Researcher: The target is bacterial large ribosomal subunit protein bL21: MYAIVRAGGRQHKVAVGDVLEIDRVDVKQGDSVELSTILVVDGEAVTSDPWVLAGIKVHAEVVDHTKGEKITILRYKNKTGYRRRQGHRQRHTAVRITSIDSAK

The starting minibinder is: PPEYVKALKEALEGDGLADFTVDGQDFEMNVEQDPIFYIIVLAAEKGGEEYDIIFVFMKSEAKKLPKNFERQAKLRIKKFLQ

The two are predicted to dock like this:
Amino acid sequence: MYAIVRAGGRQHKVAVGDVLEIDRVDVKQGDSVELSTILVVDGEAVTSDPWVLAGIKVHAEVVDHTKGEKITILRYKNKTGYRRRQGHRQRHTAVRITSIDSAK
Amino acid sequence: PPEYVKALKEALEGDGLADFTVDGQDFEMNVEQDPIFYIIVLAAEKGGEEYDIIFVFMKSEAKKLPKNFERQAKLRIKKFLQ
């Protein structure tokens, strides 16, 4: 069972126990946060209906607060050669996925 | 072949990531998979809003994946661009 979540403008495939780095949240280490979910997959069952997803939560526990590096980190895109540069250091939070709710 | 079909091929041959542009609109493709499914997410920013266009295909039909994706993506990308 896993979910695809949107965090920081990116999609991440996550399962219970995974650690994920997201944009900083003002939540104490050890406390819980909820992540935006765009898809849930449970075996052969796929949930992408917004009505069903409104009842599904992806829960995570804050593990640590970190700072992102200021850019010069370049990522080559396939074929088009697009490079993205970040001009600012961003604060991040590491979270551990604790549960993915089932639809009620 | 359409840009989104080329992007799918590149993503499948590589790390699941490919970008493409249609009519001036940029899309970022992310292909995820498990033993049962291919999941294709097209991310776009339009008018300051973020959108995800999600496709799910059975791996049991992987031989037809490029054609099936092309058919669905043509309609959904066209609708998105309107």
């Amino acid at each position: 069972m896993y979910a695809i979540v949107r965090a920081g403008g990116r999609q991440h495939k996550v399962a219970v126990g995974d650690v994920l780095e997201i944009d900083r949240v003002d939540v104490k280490q050890g406390d819980s946060v909820e992540l935006s979910t765009i898809l849930v997959v449970d075996g052969e069952a796929v949930t992408s209906d917004p009505w069903v997803l409104a009842g599904i939560k992806v829960h995570a526990e804050v593990v640590d607060h970190t700072k992102g590096e200021k850019i010069t980190i370049l990522r080559y895109k396939n074929k088009t050669g697009y490079r993205r540069r970040q001009g600012h250091r961003q604060r991040h939070t590491a979270v551990r996925i604790t549960s993915i709710d089932s639809a009620k | 072949p359409p840009e989104y079909v080329k992007a799918l091929k590149e993503a499948l041959e590589g790390d699941g990531l490919a970008d493409f542009t249609v009519d001036g609109q940029d899309f970022e493709m992310n292909v995820e998979q498990d033993p049962i499914f291919y999941i294709i997410v097209l991310a776009a920013e339009k008018g300051g809003e973020e959108y995800d266009i999600i496709f799910v295909f059975m791996k049991s039909e992987a031989k037809k994946l490029p054609k099936n994706f092309e058919r669905q993506a043509k309609l959904r990308i066209k609708k998105f661009l309107q």

Modeller: Every structure and binding outcome here is computed rather than measured.

Researcher: Imagine changing the binder's isoleucine 54 to tryptophan. How does affinity compare with the start?

Modeller: Predicted affinity is lower. Ile54, on the binder's fourth strand, rests against target Ile38. With tryptophan there is no reliable pose, perhaps because the ring is too bulky. The start remains the running best.

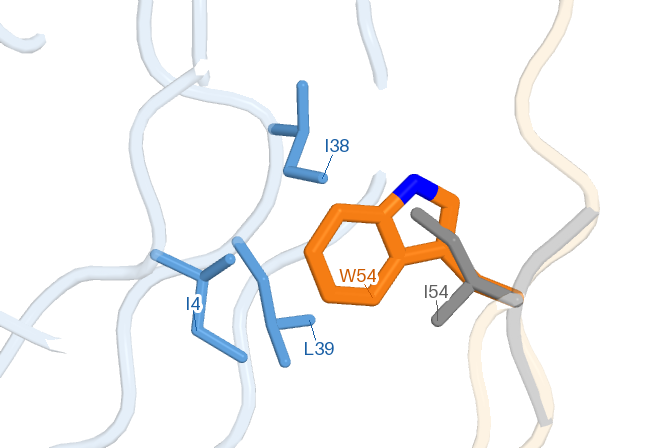
Isoleucine 54 to tryptophan is overlaid on the earlier pose, with the old side chain gray, the new one orange, and target Ile4, Ile38 and Leu39 blue. Each close-up shows one of several predicted models, with close polar atoms joined by dashes; the description keeps to bonds found in a majority of the models.

Researcher: Do methionine 58 to lysine and leucine 75 to glutamate together leave binding better or worse?

Modeller: Neither; predicted binding is about equal. Neither position, on the fourth strand and second helix respectively, touches the target consistently before or after. Binder Ile39 loses contact with target Tyr2 and Ile4, at no evident cost. The pair is not kept.

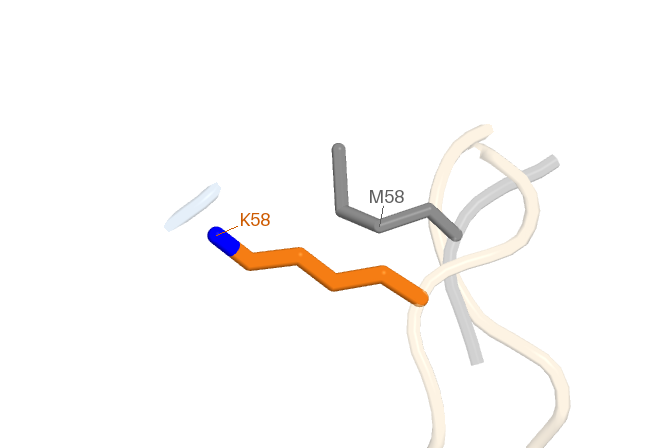
Methionine 58 to lysine, with no target residue near enough to draw.

Researcher: Is it true that methionine 58 to arginine leaves binding unaffected?

Modeller: No, predicted binding rises. Where methionine has no steady partner, arginine forms a salt bridge with target Glu44. Its long reach and broad charged tip may explain why it does so when lysine does not. This becomes the running best.

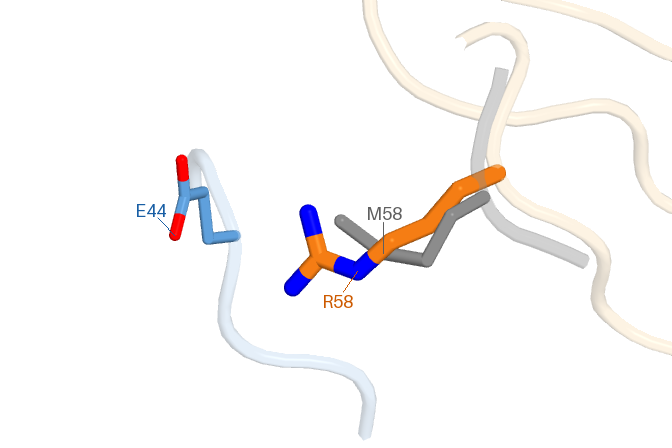
Methionine 58 to arginine, with target Glu44.

Researcher: Does isoleucine 36 to leucine make a better binder than the running best?

Modeller: No, a poorer one is predicted. In this binder loop, isoleucine touches target Gly43 and Glu44, while leucine keeps only Glu44. Binder Glu32 also loses its packing against target Lys13, as does binder Ile39 against target Tyr2 and Ile4. Moving the side chain's branch may shift the wider fit.

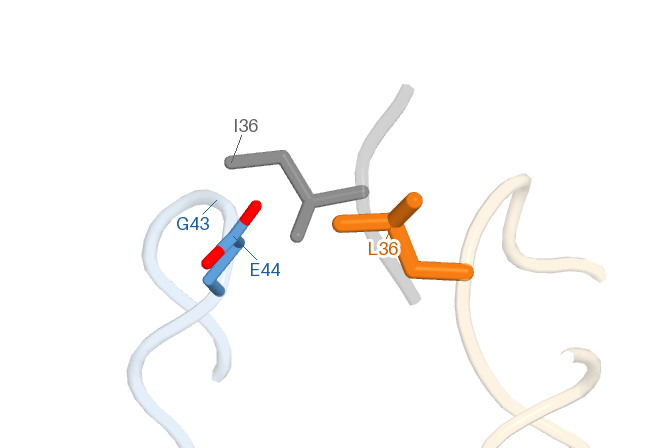
Isoleucine 36 to leucine, with target Gly43 and Glu44.

Researcher: Does combining asparagine 30 to alanine with arginine 58 to lysine hurt binding?

Modeller: Yes, predicted binding suffers. Beforehand, Asn30 on the binder's second strand grazes target Gln11, and binder Arg58 pairs with target Glu44. The variant cannot be placed with confidence. Losing arginine is a plausible cause, but the two effects are not separated.

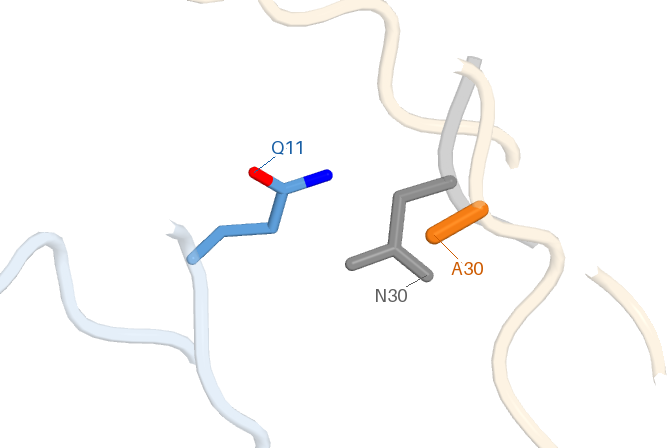
Asparagine 30 to alanine, with target Gln11.

Researcher: Suppose the only difference from the running best is isoleucine 54 to arginine. How does affinity compare?

Modeller: It is predicted to be far lower, and no dependable pose emerges. A long, charged side chain replaces the hydrophobic one against target Ile38. As with tryptophan, size may be a problem, here with the added cost of burying a charge.

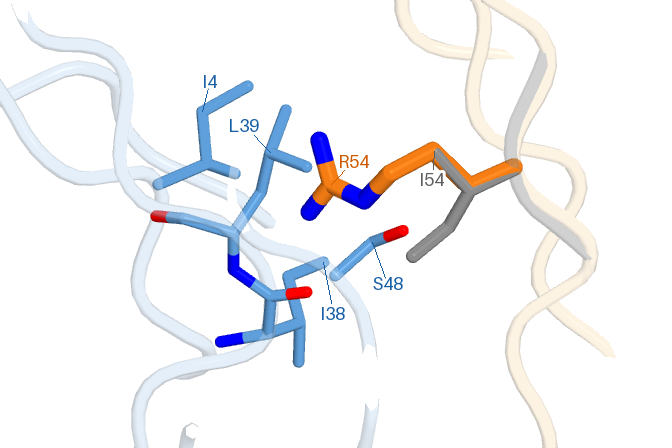
Isoleucine 54 to arginine, overlaid on the earlier pose with target Ile4, Ile38, Leu39 and Ser48.

Researcher: Is binding better or worse with phenylalanine 37 to glutamate plus aspartate 52 to histidine?

Modeller: Far worse in the prediction, with no trustworthy pose. Phe37, on the binder's third strand, covers target Val41, Glu44 and Val46. Asp52, on its fourth, forms a salt bridge with target Arg6, hydrogen-bonds to Gln11 and touches Ile38. Glutamate would bring negative charge to a greasy patch beside another acid, and histidine would remove a charge partner for Arg6. Either could be responsible.

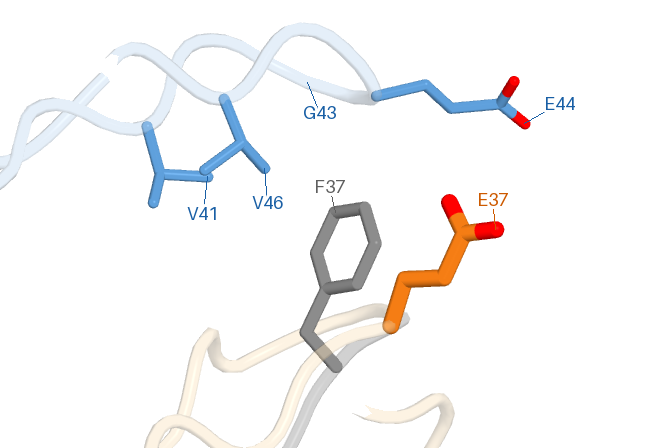
Phenylalanine 37 to glutamate, overlaid on the earlier pose with target Val41, Gly43, Glu44 and Val46.

Researcher: Does asparagine 30 to glutamine leave binding unaffected?

Modeller: Yes, predicted binding is essentially unaffected. The longer amide turns a glancing contact with target Gln11 into a hydrogen bond to its backbone. The extra flexibility may offset that gain, and the running best keeps asparagine.

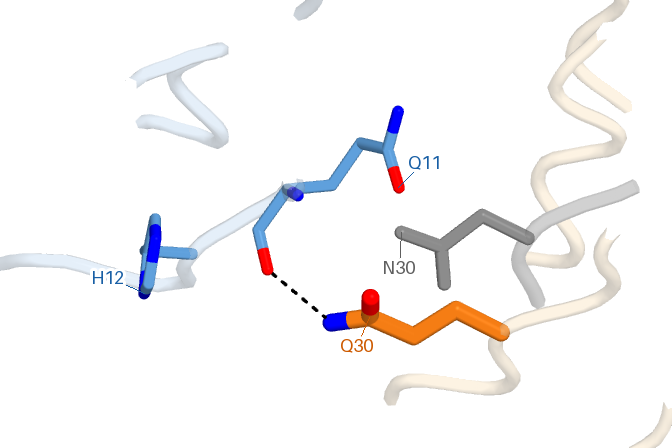
Asparagine 30 to glutamine, with target Gln11 and His12.

Researcher: Is the version with isoleucine 39 to tryptophan and isoleucine 54 to valine a better binder?

Modeller: No, it is predicted to be far poorer, and its placement is uncertain. Ile39, on the binder's third strand, nestles among target Tyr2, Ile4 and Leu39, where tryptophan may not fit. Valine only shortens the side chain facing target Ile38, but its share of the loss is unknown.

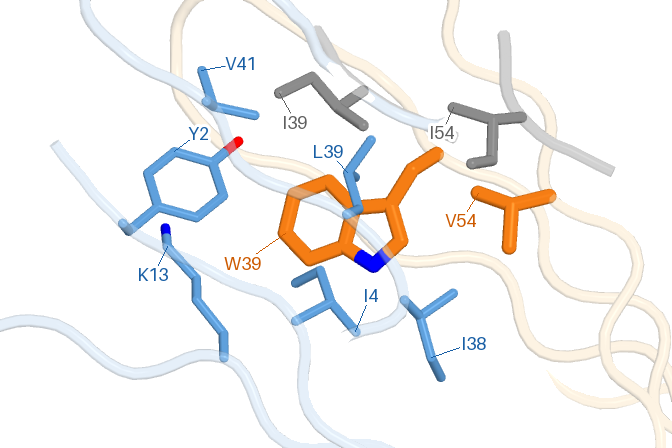
Isoleucine 39 to tryptophan and isoleucine 54 to valine, with target Tyr2, Ile4, Lys13, Ile38, Leu39 and Val41.

Researcher: Does aspartate 34 to proline hurt binding?

Modeller: Yes, predicted binding suffers badly. Asp34, on the binder's second strand, lies against target Tyr2 and hydrogen-bonds to it. Proline yields no convincing pose. Its side chain cannot make that bond, and its ring may also distort the strand.

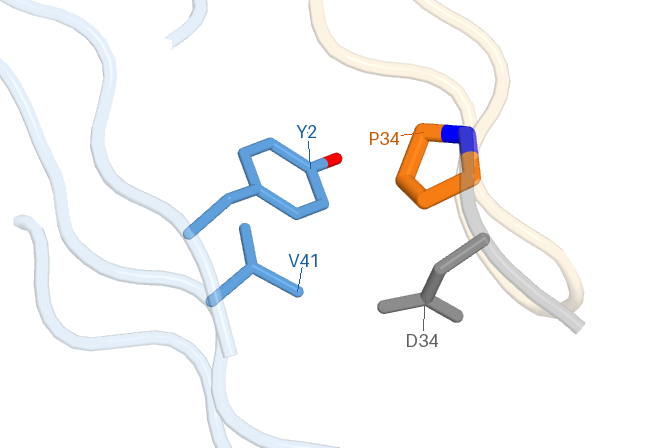
Aspartate 34 to proline, with target Tyr2 and Val41.

Researcher: Imagine the running best with leucine 17 to arginine and isoleucine 54 to proline. How does affinity compare?

Modeller: Predicted affinity is higher, and both changes carry forward. Proline, compact and nonpolar, keeps the contact with target Ile38. On the binder's first strand, Leu17 has no steady partner, while Arg17 sits near target Arg10, normally an unfavorable pairing. Binder Asn30 gains a hydrogen bond to target Gln11, and binder Ile39 loses touch with target Ile4. These mixed contacts do not clearly explain the gain, and neither change can take the credit alone.

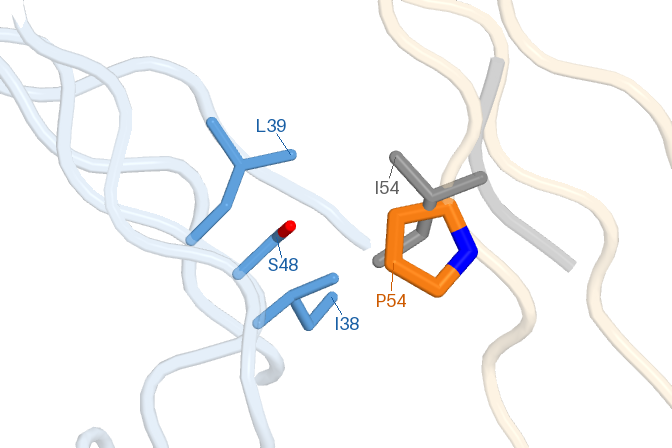
Isoleucine 54 to proline, with target Ile38, Leu39 and Ser48.

Researcher: Does aspartate 34 to asparagine leave binding better or worse?

Modeller: Worse, by prediction. Asparagine keeps the hydrogen bond to target Tyr2 but not the packing. Also lost are binder Gln33's backbone hydrogen bond to target Lys13, binder Ile39's contact with Tyr2, and binder Arg58's salt bridge to target Glu44. Since the shapes are so similar, aspartate's charge may help hold the arrangement together.

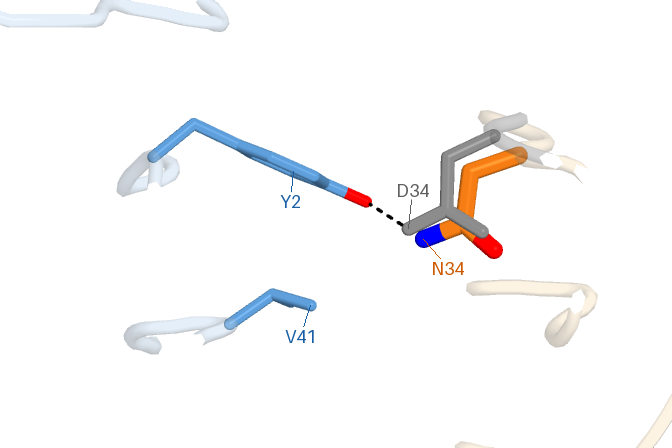
Aspartate 34 to asparagine, with target Tyr2 and Val41.

Researcher: Is binding unaffected by asparagine 30 to glutamate together with arginine 58 to histidine?

Modeller: No, predicted binding drops. Glutamate only brushes target Gln11, where asparagine makes a hydrogen bond, and the shorter, mostly neutral histidine gives up the salt bridge to target Glu44. Either loss could matter, and new packing between binder Asp52 and target Arg6 apparently does not compensate.

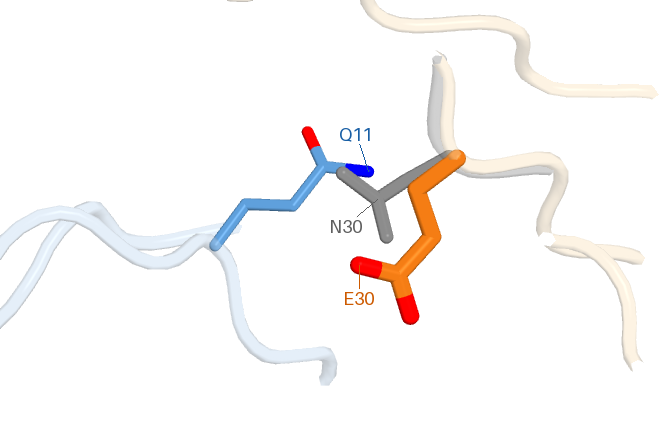
Asparagine 30 to glutamate, with target Gln11 and the old binder overlaid on the new pose.

Researcher: Does aspartate 34 to leucine make a better binder?

Modeller: No, a far poorer one is predicted. Leucine touches target Tyr2, Lys13 and Val41 but loses the hydrogen bond to Tyr2. That tyrosine also gains contact with binder Pro35 and loses it with binder Ile39. Taken with proline and asparagine, this suggests that both hydrogen bonding and charge matter here, and extra packing is no substitute.

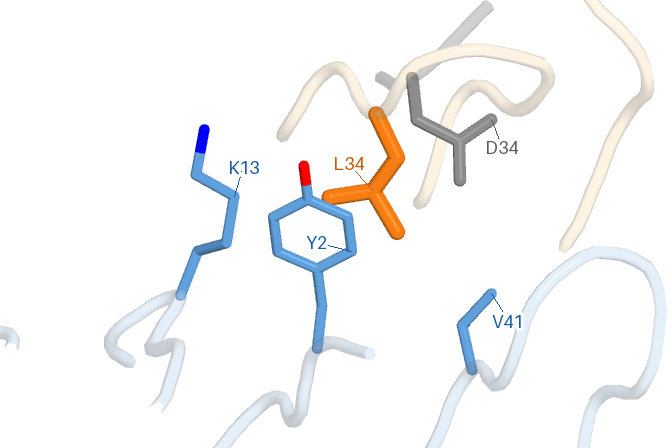
Aspartate 34 to leucine, with target Tyr2, Lys13 and Val41.

Researcher: Does glutamate 32 to phenylalanine hurt binding?

Modeller: No, it is predicted to help. On the binder's second strand, glutamate lies against target Ile4 and Lys13 without forming a salt bridge. Phenylalanine keeps both contacts and adds target Gln11. Its ring probably suits the isoleucine and the carbon stems of the other two better than a charged group does. The change joins the running best.

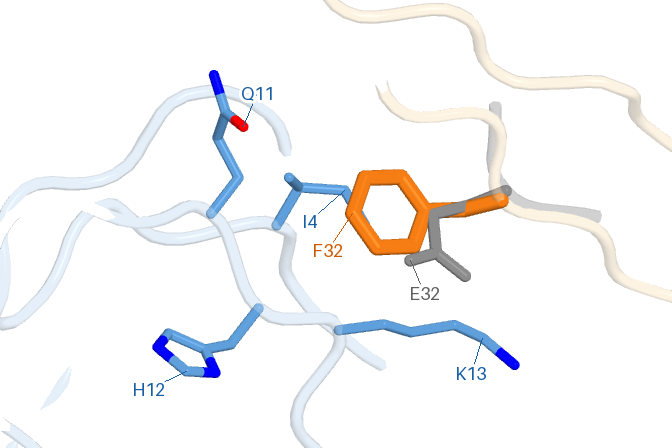
Glutamate 32 to phenylalanine, with target Ile4, Gln11, His12 and Lys13.

Researcher: If the only change is leucine 42 to aspartate, how does affinity compare?

Modeller: Predicted affinity is far lower, with no reliable pose. Leu42, on the binder's third strand, only skims target Gln11, so its contacts do not explain so large a loss. Aspartate is poorly suited to strands and may destabilize the binder itself.

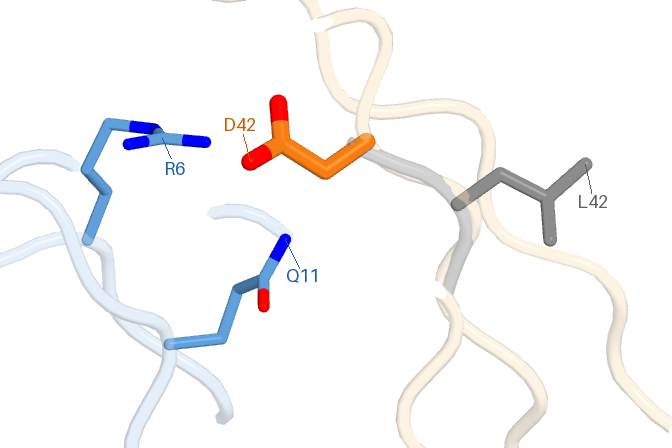
Leucine 42 to aspartate, overlaid on the earlier pose with target Arg6 and Gln11.

Researcher: Which design is best overall?

Modeller: The one combining leucine 17 to arginine, glutamate 32 to phenylalanine, isoleucine 54 to proline and methionine 58 to arginine. It is predicted to bind far better than the start, with a confidently modelled interface: PPEYVKALKEALEGDGRADFTVDGQDFEMNVFQDPIFYIIVLAAEKGGEEYDIPFVFRKSEAKKLPKNFERQAKLRIKKFLQ

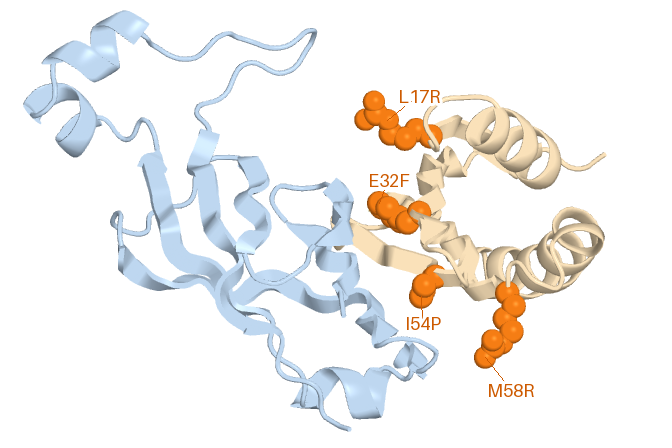
The final complex, with the target pale blue, the binder pale orange, and side chains that differ from the start as orange spheres.

Researcher: What does this target want from a binder?

Modeller: The predictions favor a hydrophobic face against the target's strands. The binder sets Phe32 against target Ile4, Gln11 and Lys13; Phe37 against target Val41, Glu44 and Val46; and Ile39 against target Tyr2 and Leu39. Its compact Val41 and Pro54 meet target Ile38, its Val56 meets target Val46, and its Ile36 meets target Glu44.

They also favor specific polar partners. Binder Asp34 and Asn30 hydrogen-bond to target Tyr2 and Gln11 respectively, binder Gln33 makes a backbone hydrogen bond with target Lys13, and binder Glu50 and Asp52 pair with target Arg6. Arginine is preferred at binder position 58, although its salt bridge is not among the final design's contacts.

On the binder, the predictions argue against bulky or charged residues at 54, leucine at 36, aspartate at 42 and replacing Asp34. Glutamate at 37, tryptophan at 39 and histidine at 52 are also suspect, though each appears only alongside another change.